Q: The target is an acyl-CoA thioesterase from the Terrabacteria group: MQNELLAAFPVIYEQDVAWGDMDAFQHVNNAVYLRYFESARIRYFEQTPMFDIMKAEGVGPIVHSHRIRYRFPLTYPDRIRTGVRVAGVGRDRILVAYRLISLEHGVVAAEGDTTIVFLDYRAGRKAPVPEPVLRAFDRIEGWSPDARPPLP

The starting binder is a nanobody, numbered sequentially along its chain: QVQLQESGGGVVGPGGSLRLACAFSGRTFSNYRVAWFRQTPGEERDFVAAINLNGGGTSYGDFVEGRFTITRDNAKNTVNLQMNFLKPEDTADYYCAAYDLSNPLNTRDYWGQGTQVTVSS

This is the structural model for those sequences.
Amino acid sequence: MQNELLAAFPVIYEQDVAWGDMDAFQHVNNAVYLRYFESARIRYFEQTPMFDIMKAEGVGPIVHSHRIRYRFPLTYPDRIRTGVRVAGVGRDRILVAYRLISLEHGVVAAEGDTTIVFLDYRAGRKAPVPEPVLRAFDRIEGWSPDARPPLP
Amino acid sequence: QVQLQESGGGVVGPGGSLRLACAFSGRTFSNYRVAWFRQTPGEERDFVAAINLNGGGTSYGDFVEGRFTITRDNAKNTVNLQMNFLKPEDTADYYCAAYDLSNPLNTRDYWGQGTQVTVSS
Repeated sequence: MQNELLAAFPVIYEQDVAWGDMDAFQHVNNAVYLRYFESARIRYFEQTPMFDIMKAEGVGPIVHSHRIRYRFPLTYPDRIRTGVRVAGVGRDRILVAYRLISLEHGVVAAEGDTTIVFLDYRAGRKAPVPEPVLRAFDRIEGWSPDARPPLP
Repeated sequence: QVQLQESGGGVVGPGGSLRLACAFSGRTFSNYRVAWFRQTPGEERDFVAAINLNGGGTSYGDFVEGRFTITRDNAKNTVNLQMNFLKPEDTADYYCAAYDLSNPLNTRDYWGQGTQVTVSS
């Protein structure tokens, strides 16, 4: 079920906050939010041929950088949903964007993005985003190929 | 500035049909994901349907059960919700929302003022 807070996101991943996600300040540790984002990103990528292409051709993603804005401290117990979308496409990289919500509190807990660079791991250099992956983004995001968002 | 205006609401008998429209103005419509929600007094809004940029993927709330169809016309800056086989449980205020996806750290949403659908038994 799409929540009004996540209606802009084509892929949504739901999970529980684990007791052990909290630190000594009794809120989910700031670094754990990146693991929540990662789990949602993997669910997105699993709907593309990304991992098959990595296995067959040695071209695949690597994280360049993250940005995150914390809006609400998560605590156990809670259920959370992370919406994920592709926010920008460049020649050899993409920007993945997230919105994380607390179901217990009904609020946005965090927003962020990840820059993913594509590498040819066999050649040791950057590679273009594979065309089959771009087509999957078009399908998931509902873009035409000429309407893919540029990098910010 | 972005503005949304719903229309097409009204009163219909059970099993009837209505076609809601959401008119979008103020910015390039094709760059927005658009969704319909509904709300009864004192309740949270329920997701009804969404349509991605340029008419791509669509999604529907579970209660729709194939009865509603969302479409968009980027030339006319409108999104339509065709509602068939209406039930008394579909009685609600229906809102359209548009989502600006340009800033990953601050997704912005815009809402219309709603249109009432009443399915009388």

A: All structures and binding outcomes here are computed predictions, not measurements.

Q: The first candidate is N106K, in the binder's CDR3 loop, where the asparagine only grazes target R71 and E111. Is complex formation predicted to be favoured or disfavoured?

A: Strongly disfavoured, so the starting design remains the baseline. No reliable bound arrangement emerges. A longer, positive side chain may be unwelcome beside target R71.

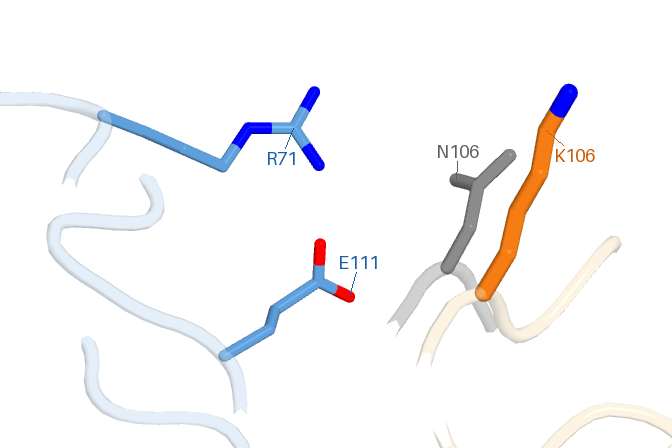
N106K, with the old side chain in grey, the new one in orange, and target R71 and E111 in blue. Dashes in these pictures mark polar contacts in a single prediction; a bond that most other predictions lack is treated as absent in the text.

Q: Binder L105 rests against target R67 and G112, and its backbone hydrogen-bonds to R71. After L105I, how well is the nanobody expected to bind?

A: Probably less well than before, so leucine stays. The variant cannot be placed with confidence. Isoleucine is just as hydrophobic, but branches closer to the backbone, which may spoil the fit.

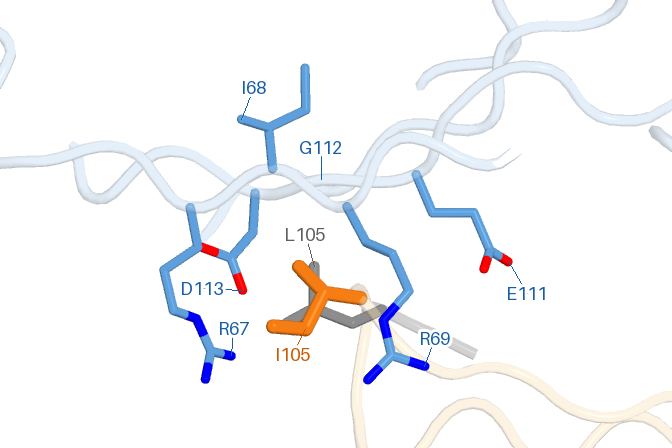
L105I, with target residues including R67, R69, G112 and D113.

Q: L53, in the binder's CDR2, has no consistent contact with the target. Should L53W be considered a downgrade?

A: No, it is predicted to be essentially a lateral move, and is not kept. Tryptophan finds no lasting partner either, so its extra surface apparently goes unused.

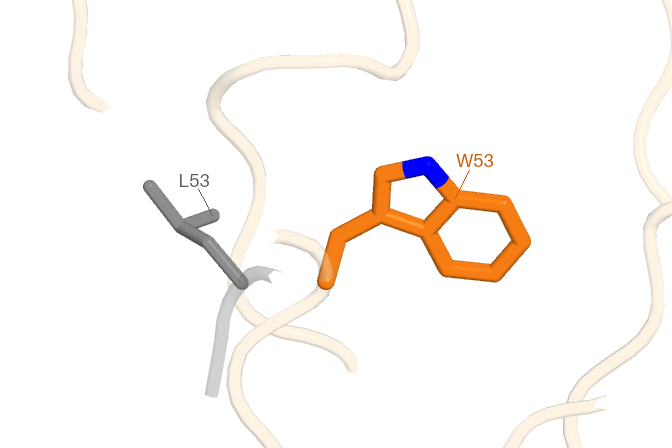
L53W, with the old binder laid onto the new pose and no target residue close enough to draw.

Q: Binder D109, in CDR3, also lacks a steady partner. Does D109Q favour or disfavour the modelled complex?

A: It favours it, and this candidate becomes the baseline. Glutamine hydrogen-bonds to target R99. Aspartate might seem the natural match for an arginine, but the longer reach of the neutral amide may matter more here than charge.

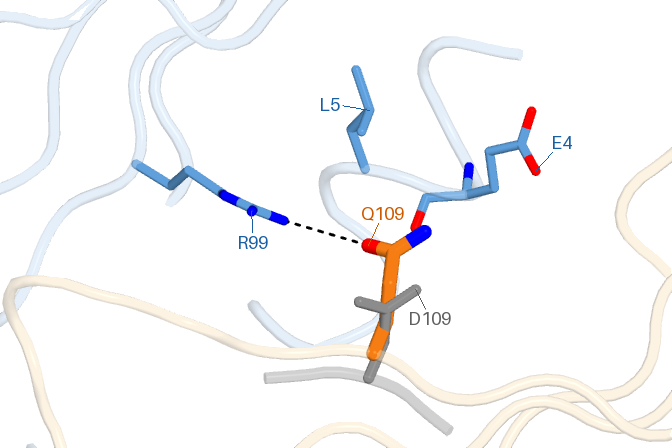
D109Q, with target E4, L5 and R99.

Q: In CDR3, binder Y99 lies against target A7 and A8 and hydrogen-bonds to the backbone of E4, while binder N106 skims target R71 and E111. How good is predicted binding after Y99W+N106D?

A: Probably much poorer than before, and both substitutions are dropped. There is no dependable pose to inspect. Tryptophan could crowd the alanines, or aspartate could repel target E111, but their effects cannot be separated.

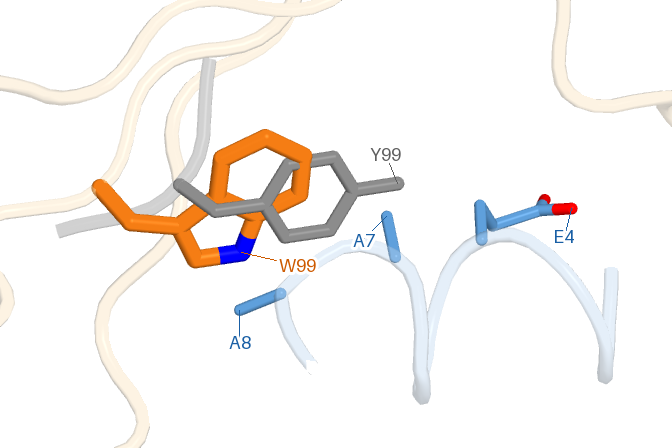
Y99W, with target E4, A7 and A8.

Q: Binder N103, also in CDR3, makes no stable contact with the target. Is N103V a downgrade from the baseline?

A: Yes, a large predicted downgrade, so it is set aside. No convincing complex emerges, and direct contacts do not explain the loss. Perhaps the loop needs a polar residue here, or a backbone shape that the branched valine resists.

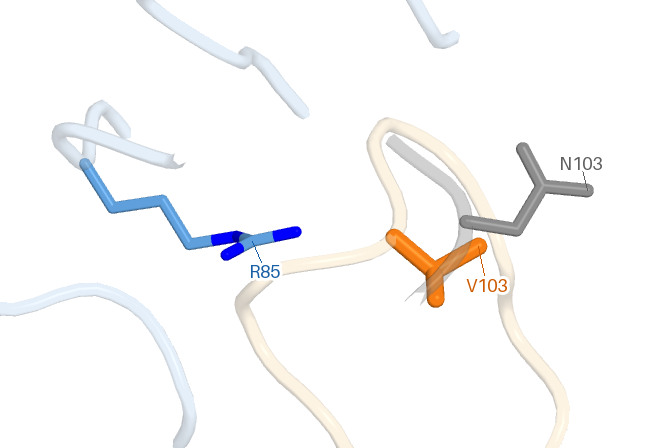
N103V, with the variant laid onto the earlier design's pose and target R85 shown.

Q: Binder L101 leans on target R85 and hydrogen-bonds to it through its own backbone. Is complex formation favoured or disfavoured by L101I?

A: Strongly disfavoured in the prediction, and the baseline stands. The binder's placement becomes uncertain. As at binder position 105, moving the branch toward the main chain may disturb a residue that both packs and makes a backbone bond.

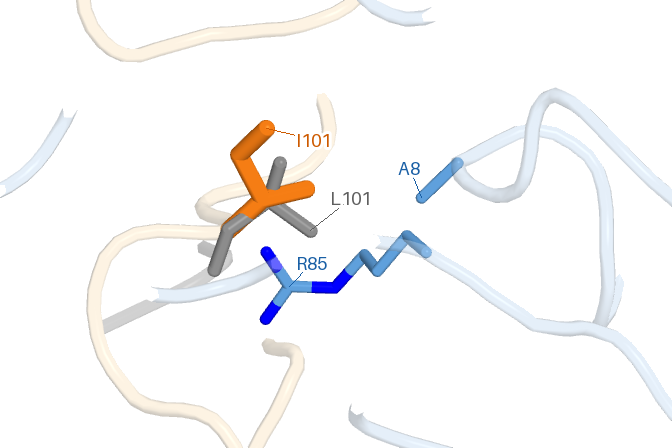
L101I, with target A8 and R85.

Q: Y99F+N103D changes the binder tyrosine that touches target A7, A8 and the E4 backbone, along with the asparagine that has no regular partner. How well should this candidate bind?

A: Probably far better than before, according to the prediction, and it becomes the baseline. F99 keeps the alanine packing without the bond to target E4, while D103 has no steady contact.

Elsewhere, binder E44 gains a salt bridge with target R81. Binder R33 leaves target A8 and bonds to the E141 backbone, binder N52 switches from that backbone to target G142, and binder F37 comes off target E4. Removing the hydroxyl may let the nanobody settle differently, though this pair alone cannot show which substitution is responsible.

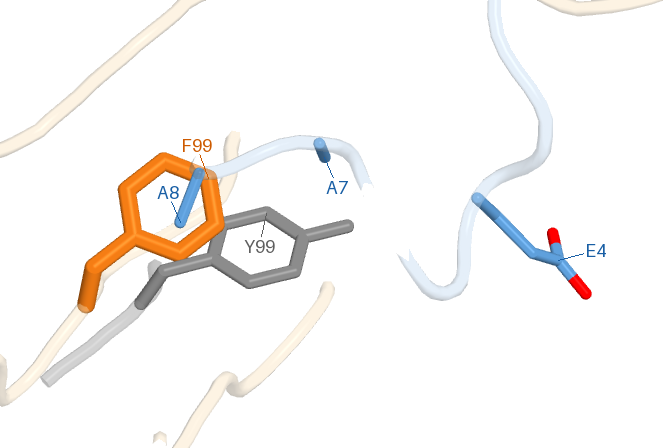
Y99F, with target E4, A7 and A8.

Q: Binder G57, in CDR2, brushes target G142 and S144, and binder N106 lightly touches target R69, R71 and E111. Would G57S+N106S count as a downgrade?

A: Yes, a severe one as modelled, and neither is kept. S57 hydrogen-bonds to the backbone of target G142 and S144 and packs against W143, while S106 retains the same faint contacts. However, binder G56 loses its backbone bond with target S144, and binder L105 loses packing against target R69 and D113. The new bonds may come at the expense of a better arrangement, but either substitution could be to blame.

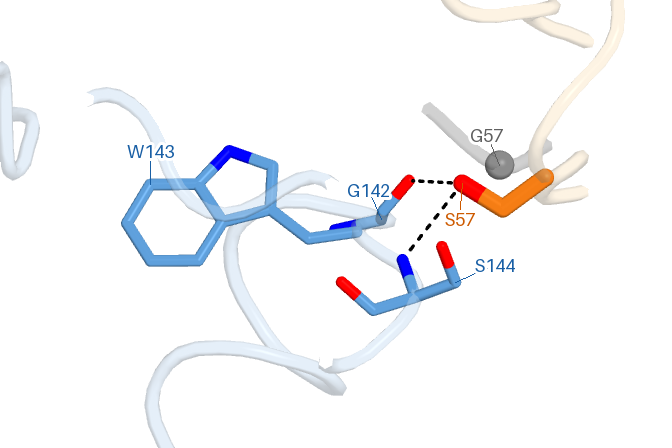
G57S, with target G142, W143 and S144.

Q: D103N restores the binder's original asparagine, replacing an aspartate with no persistent target contact. Is the complex favoured or disfavoured?

A: Neither; predicted formation is about the same, and the baseline keeps D103. Asparagine gains no partner. Binder L105 loses packing against target R69 and D113, and binder T107 loses a hydrogen bond to target E111, at little apparent cost. This points to Y99F as the main source of the earlier gain.

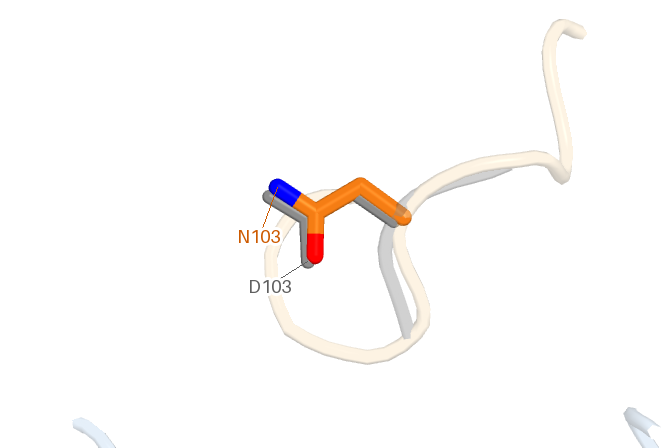
D103N, with no target residue near enough to be shown.

Q: Binder P104, in CDR3, sits against target L95 and D113. After P104S, how well is it expected to bind?

A: Probably about as well as before, so proline stays. Serine packs against target D113 and hydrogen-bonds to it, while the L95 contact goes, as does a bond from binder T107 to target E111. The polar gain may roughly offset those losses.

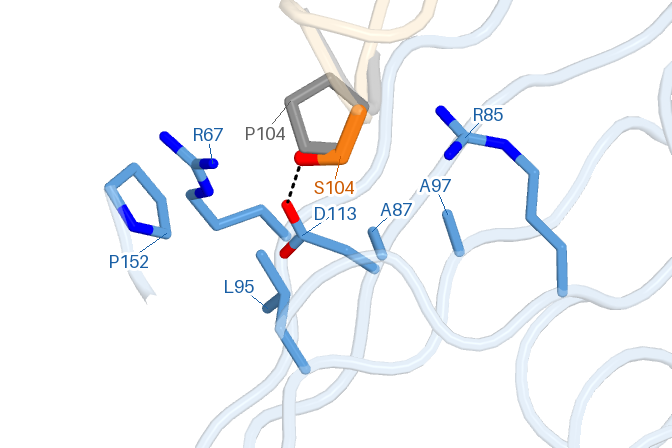
P104S, with target residues including R85, L95, A97 and D113.

Q: Binder F99 covers target A7 and A8. Is F99Q a step down from the baseline?

A: Yes, a steep one by prediction, and it is discarded. The variant has no trustworthy bound pose. A polar amide is probably a poor partner for the alanines' methyl groups.

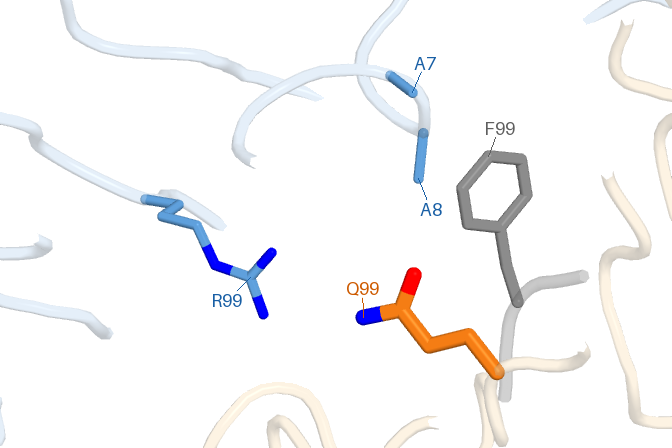
F99Q, with target A7, A8 and R99.

Q: F99L replaces that same ring over target A7 and A8 with leucine. Does it favour or disfavour complex formation?

A: Formation is predicted to be favoured, and L99 joins the baseline. Leucine preserves the alanine packing. Binder F37 now meets target Q2, binder T58 pairs backbone to backbone with target G142, and binder Q109 bonds to the backbone of target L5. Binder L105 gives up packing against target D113, and binder T107 a bond to target E111. A smaller hydrophobic side chain may satisfy the alanines while letting nearby surfaces close in.

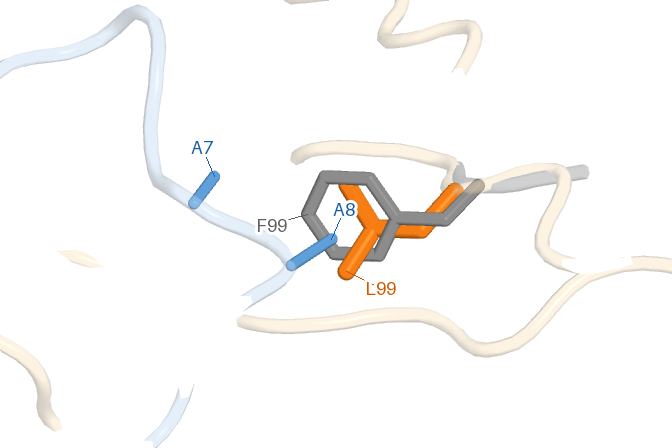
F99L, with target A7 and A8.

Q: On this baseline, binder P104 still contacts target L95 and D113. What is expected of binding with P104S now?

A: Probably little change, and proline is again retained. Serine once more touches and hydrogen-bonds to target D113, while binder Q109 loses its bond to the target L5 backbone. The trade looks even with either phenylalanine or leucine at binder position 99.

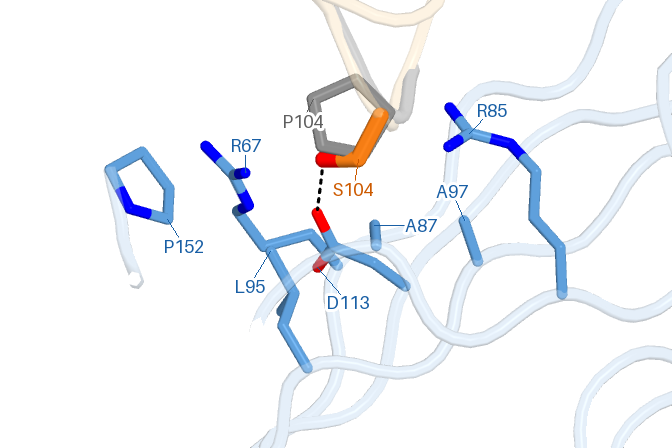
P104S, with target R67, L95, D113 and their neighbours.

Q: Binder D103 now just reaches target R85. Should D103E be regarded as a downgrade?

A: No, the prediction is a sideways move, and aspartate stays. Glutamate makes no lasting contact, although binder L105 regains packing against target D113. Asparagine, aspartate and glutamate all seem acceptable here, suggesting that polarity or backbone preference matters more than charge.

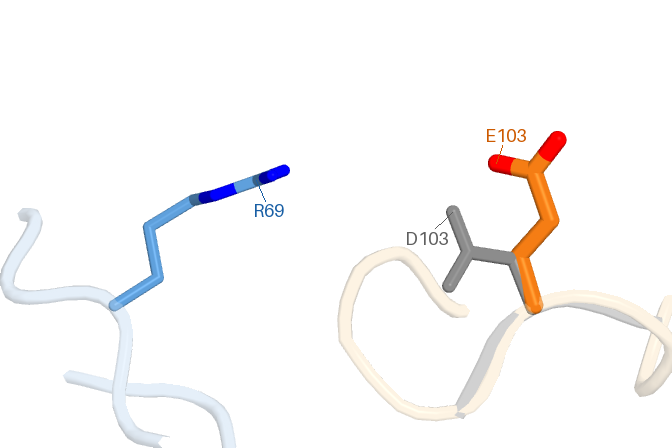
D103E, with target R69.

Q: Binder G57 makes only glancing contact with target G142, W143 and S144. Is the modelled complex favoured or disfavoured by G57L?

A: Heavily disfavoured, so glycine remains. Leucine merely grazes target S144, and the backbone bonds from binder G56 to target S144 and from binder T58 to target G142 disappear. Glycine probably permits the close approach or loop shape that these bonds need. That also fits the loss of the G56 bond in the candidate containing G57S.

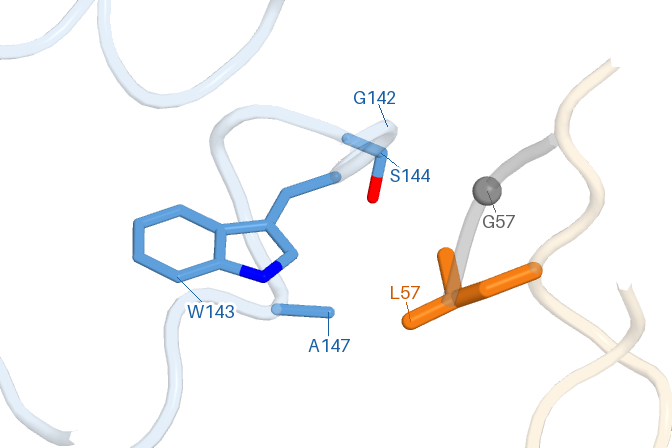
G57L, with target G142, W143, S144 and A147.

Q: Binder R108, in CDR3, has no sustained contact with the target. After R108K, how well is the nanobody predicted to bind?

A: Probably about as well as before, leaving the baseline unchanged. Lysine finds no partner either, and keeping the positive charge at an unengaged position presumably changes little.

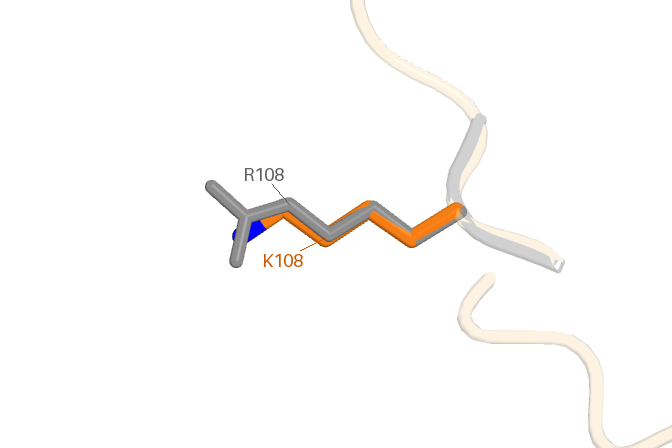
R108K, with no target residue within drawing distance.

Q: P104G removes the binder's proline ring from against target L95 and D113. Is that a downgrade?

A: Yes, a major predicted downgrade, and it is not adopted. Glycine only skims target R85, A97, Y98, G112 and D113. Binder T107 gains a hydrogen bond to target R85, but binder T58, L105 and Q109 lose theirs to target G142, R71 and L5, respectively. Since serine is tolerated, the ring itself seems dispensable. Glycine may leave a gap or make the loop too flexible.

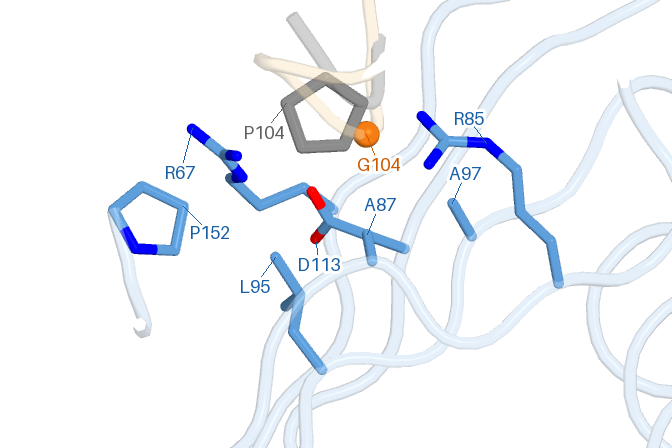
P104G, with target residues including R85, L95, A97 and D113.

Q: Which design comes out best overall?

A: The one carrying Y99L+N103D+D109Q, which has a confidently modelled interface and is predicted to bind far better than the starting nanobody: QVQLQESGGGVVGPGGSLRLACAFSGRTFSNYRVAWFRQTPGEERDFVAAINLNGGGTSYGDFVEGRFTITRDNAKNTVNLQMNFLKPEDTADYYCAALDLSDPLNTRQYWGQGTQVTVSS

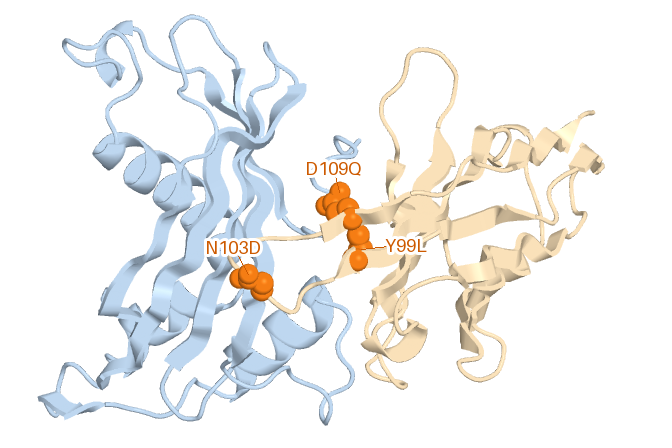
The whole final complex, with the target in pale blue, the binder in pale orange and the side chains that differ from the start as orange spheres.

Q: What does this target want from a binder?

A: The predictions favour a close fit around the target's N-terminal segment. Binder position 99 does best with a moderately sized hydrophobic side chain against target A7 and A8: leucine leads phenylalanine, with tyrosine and glutamine well behind. Glutamine is preferred to aspartate at binder position 109, where in the final model it bonds to the backbone of target E4, L5, A7 and A8. The binder's framework contributes too, with F37 and W111 packing against this segment, and E44 and R45 forming salt bridges with target R81 and E4.

Along the target's strands, the predictions favour leucine over isoleucine at binder positions 101 and 105, and proline or serine over glycine at 104. The backbones of binder L101, L105 and T107 supply hydrogen bonds here. Binder position 103 suits a polar residue rather than valine, and 106 is safest as asparagine: lysine fares badly, while aspartate and serine appear only in unsuccessful pairs.

Around target E141 to S144, the models favour bonds to the target's backbone from binder R33, N52, G56 and T58, with glycine kept at 57 and bulk there avoided. The substitutions at binder positions 53 and 108 make little predicted difference, but positions 57, 103 and 106 show that a residue with little direct contact is not necessarily free to change.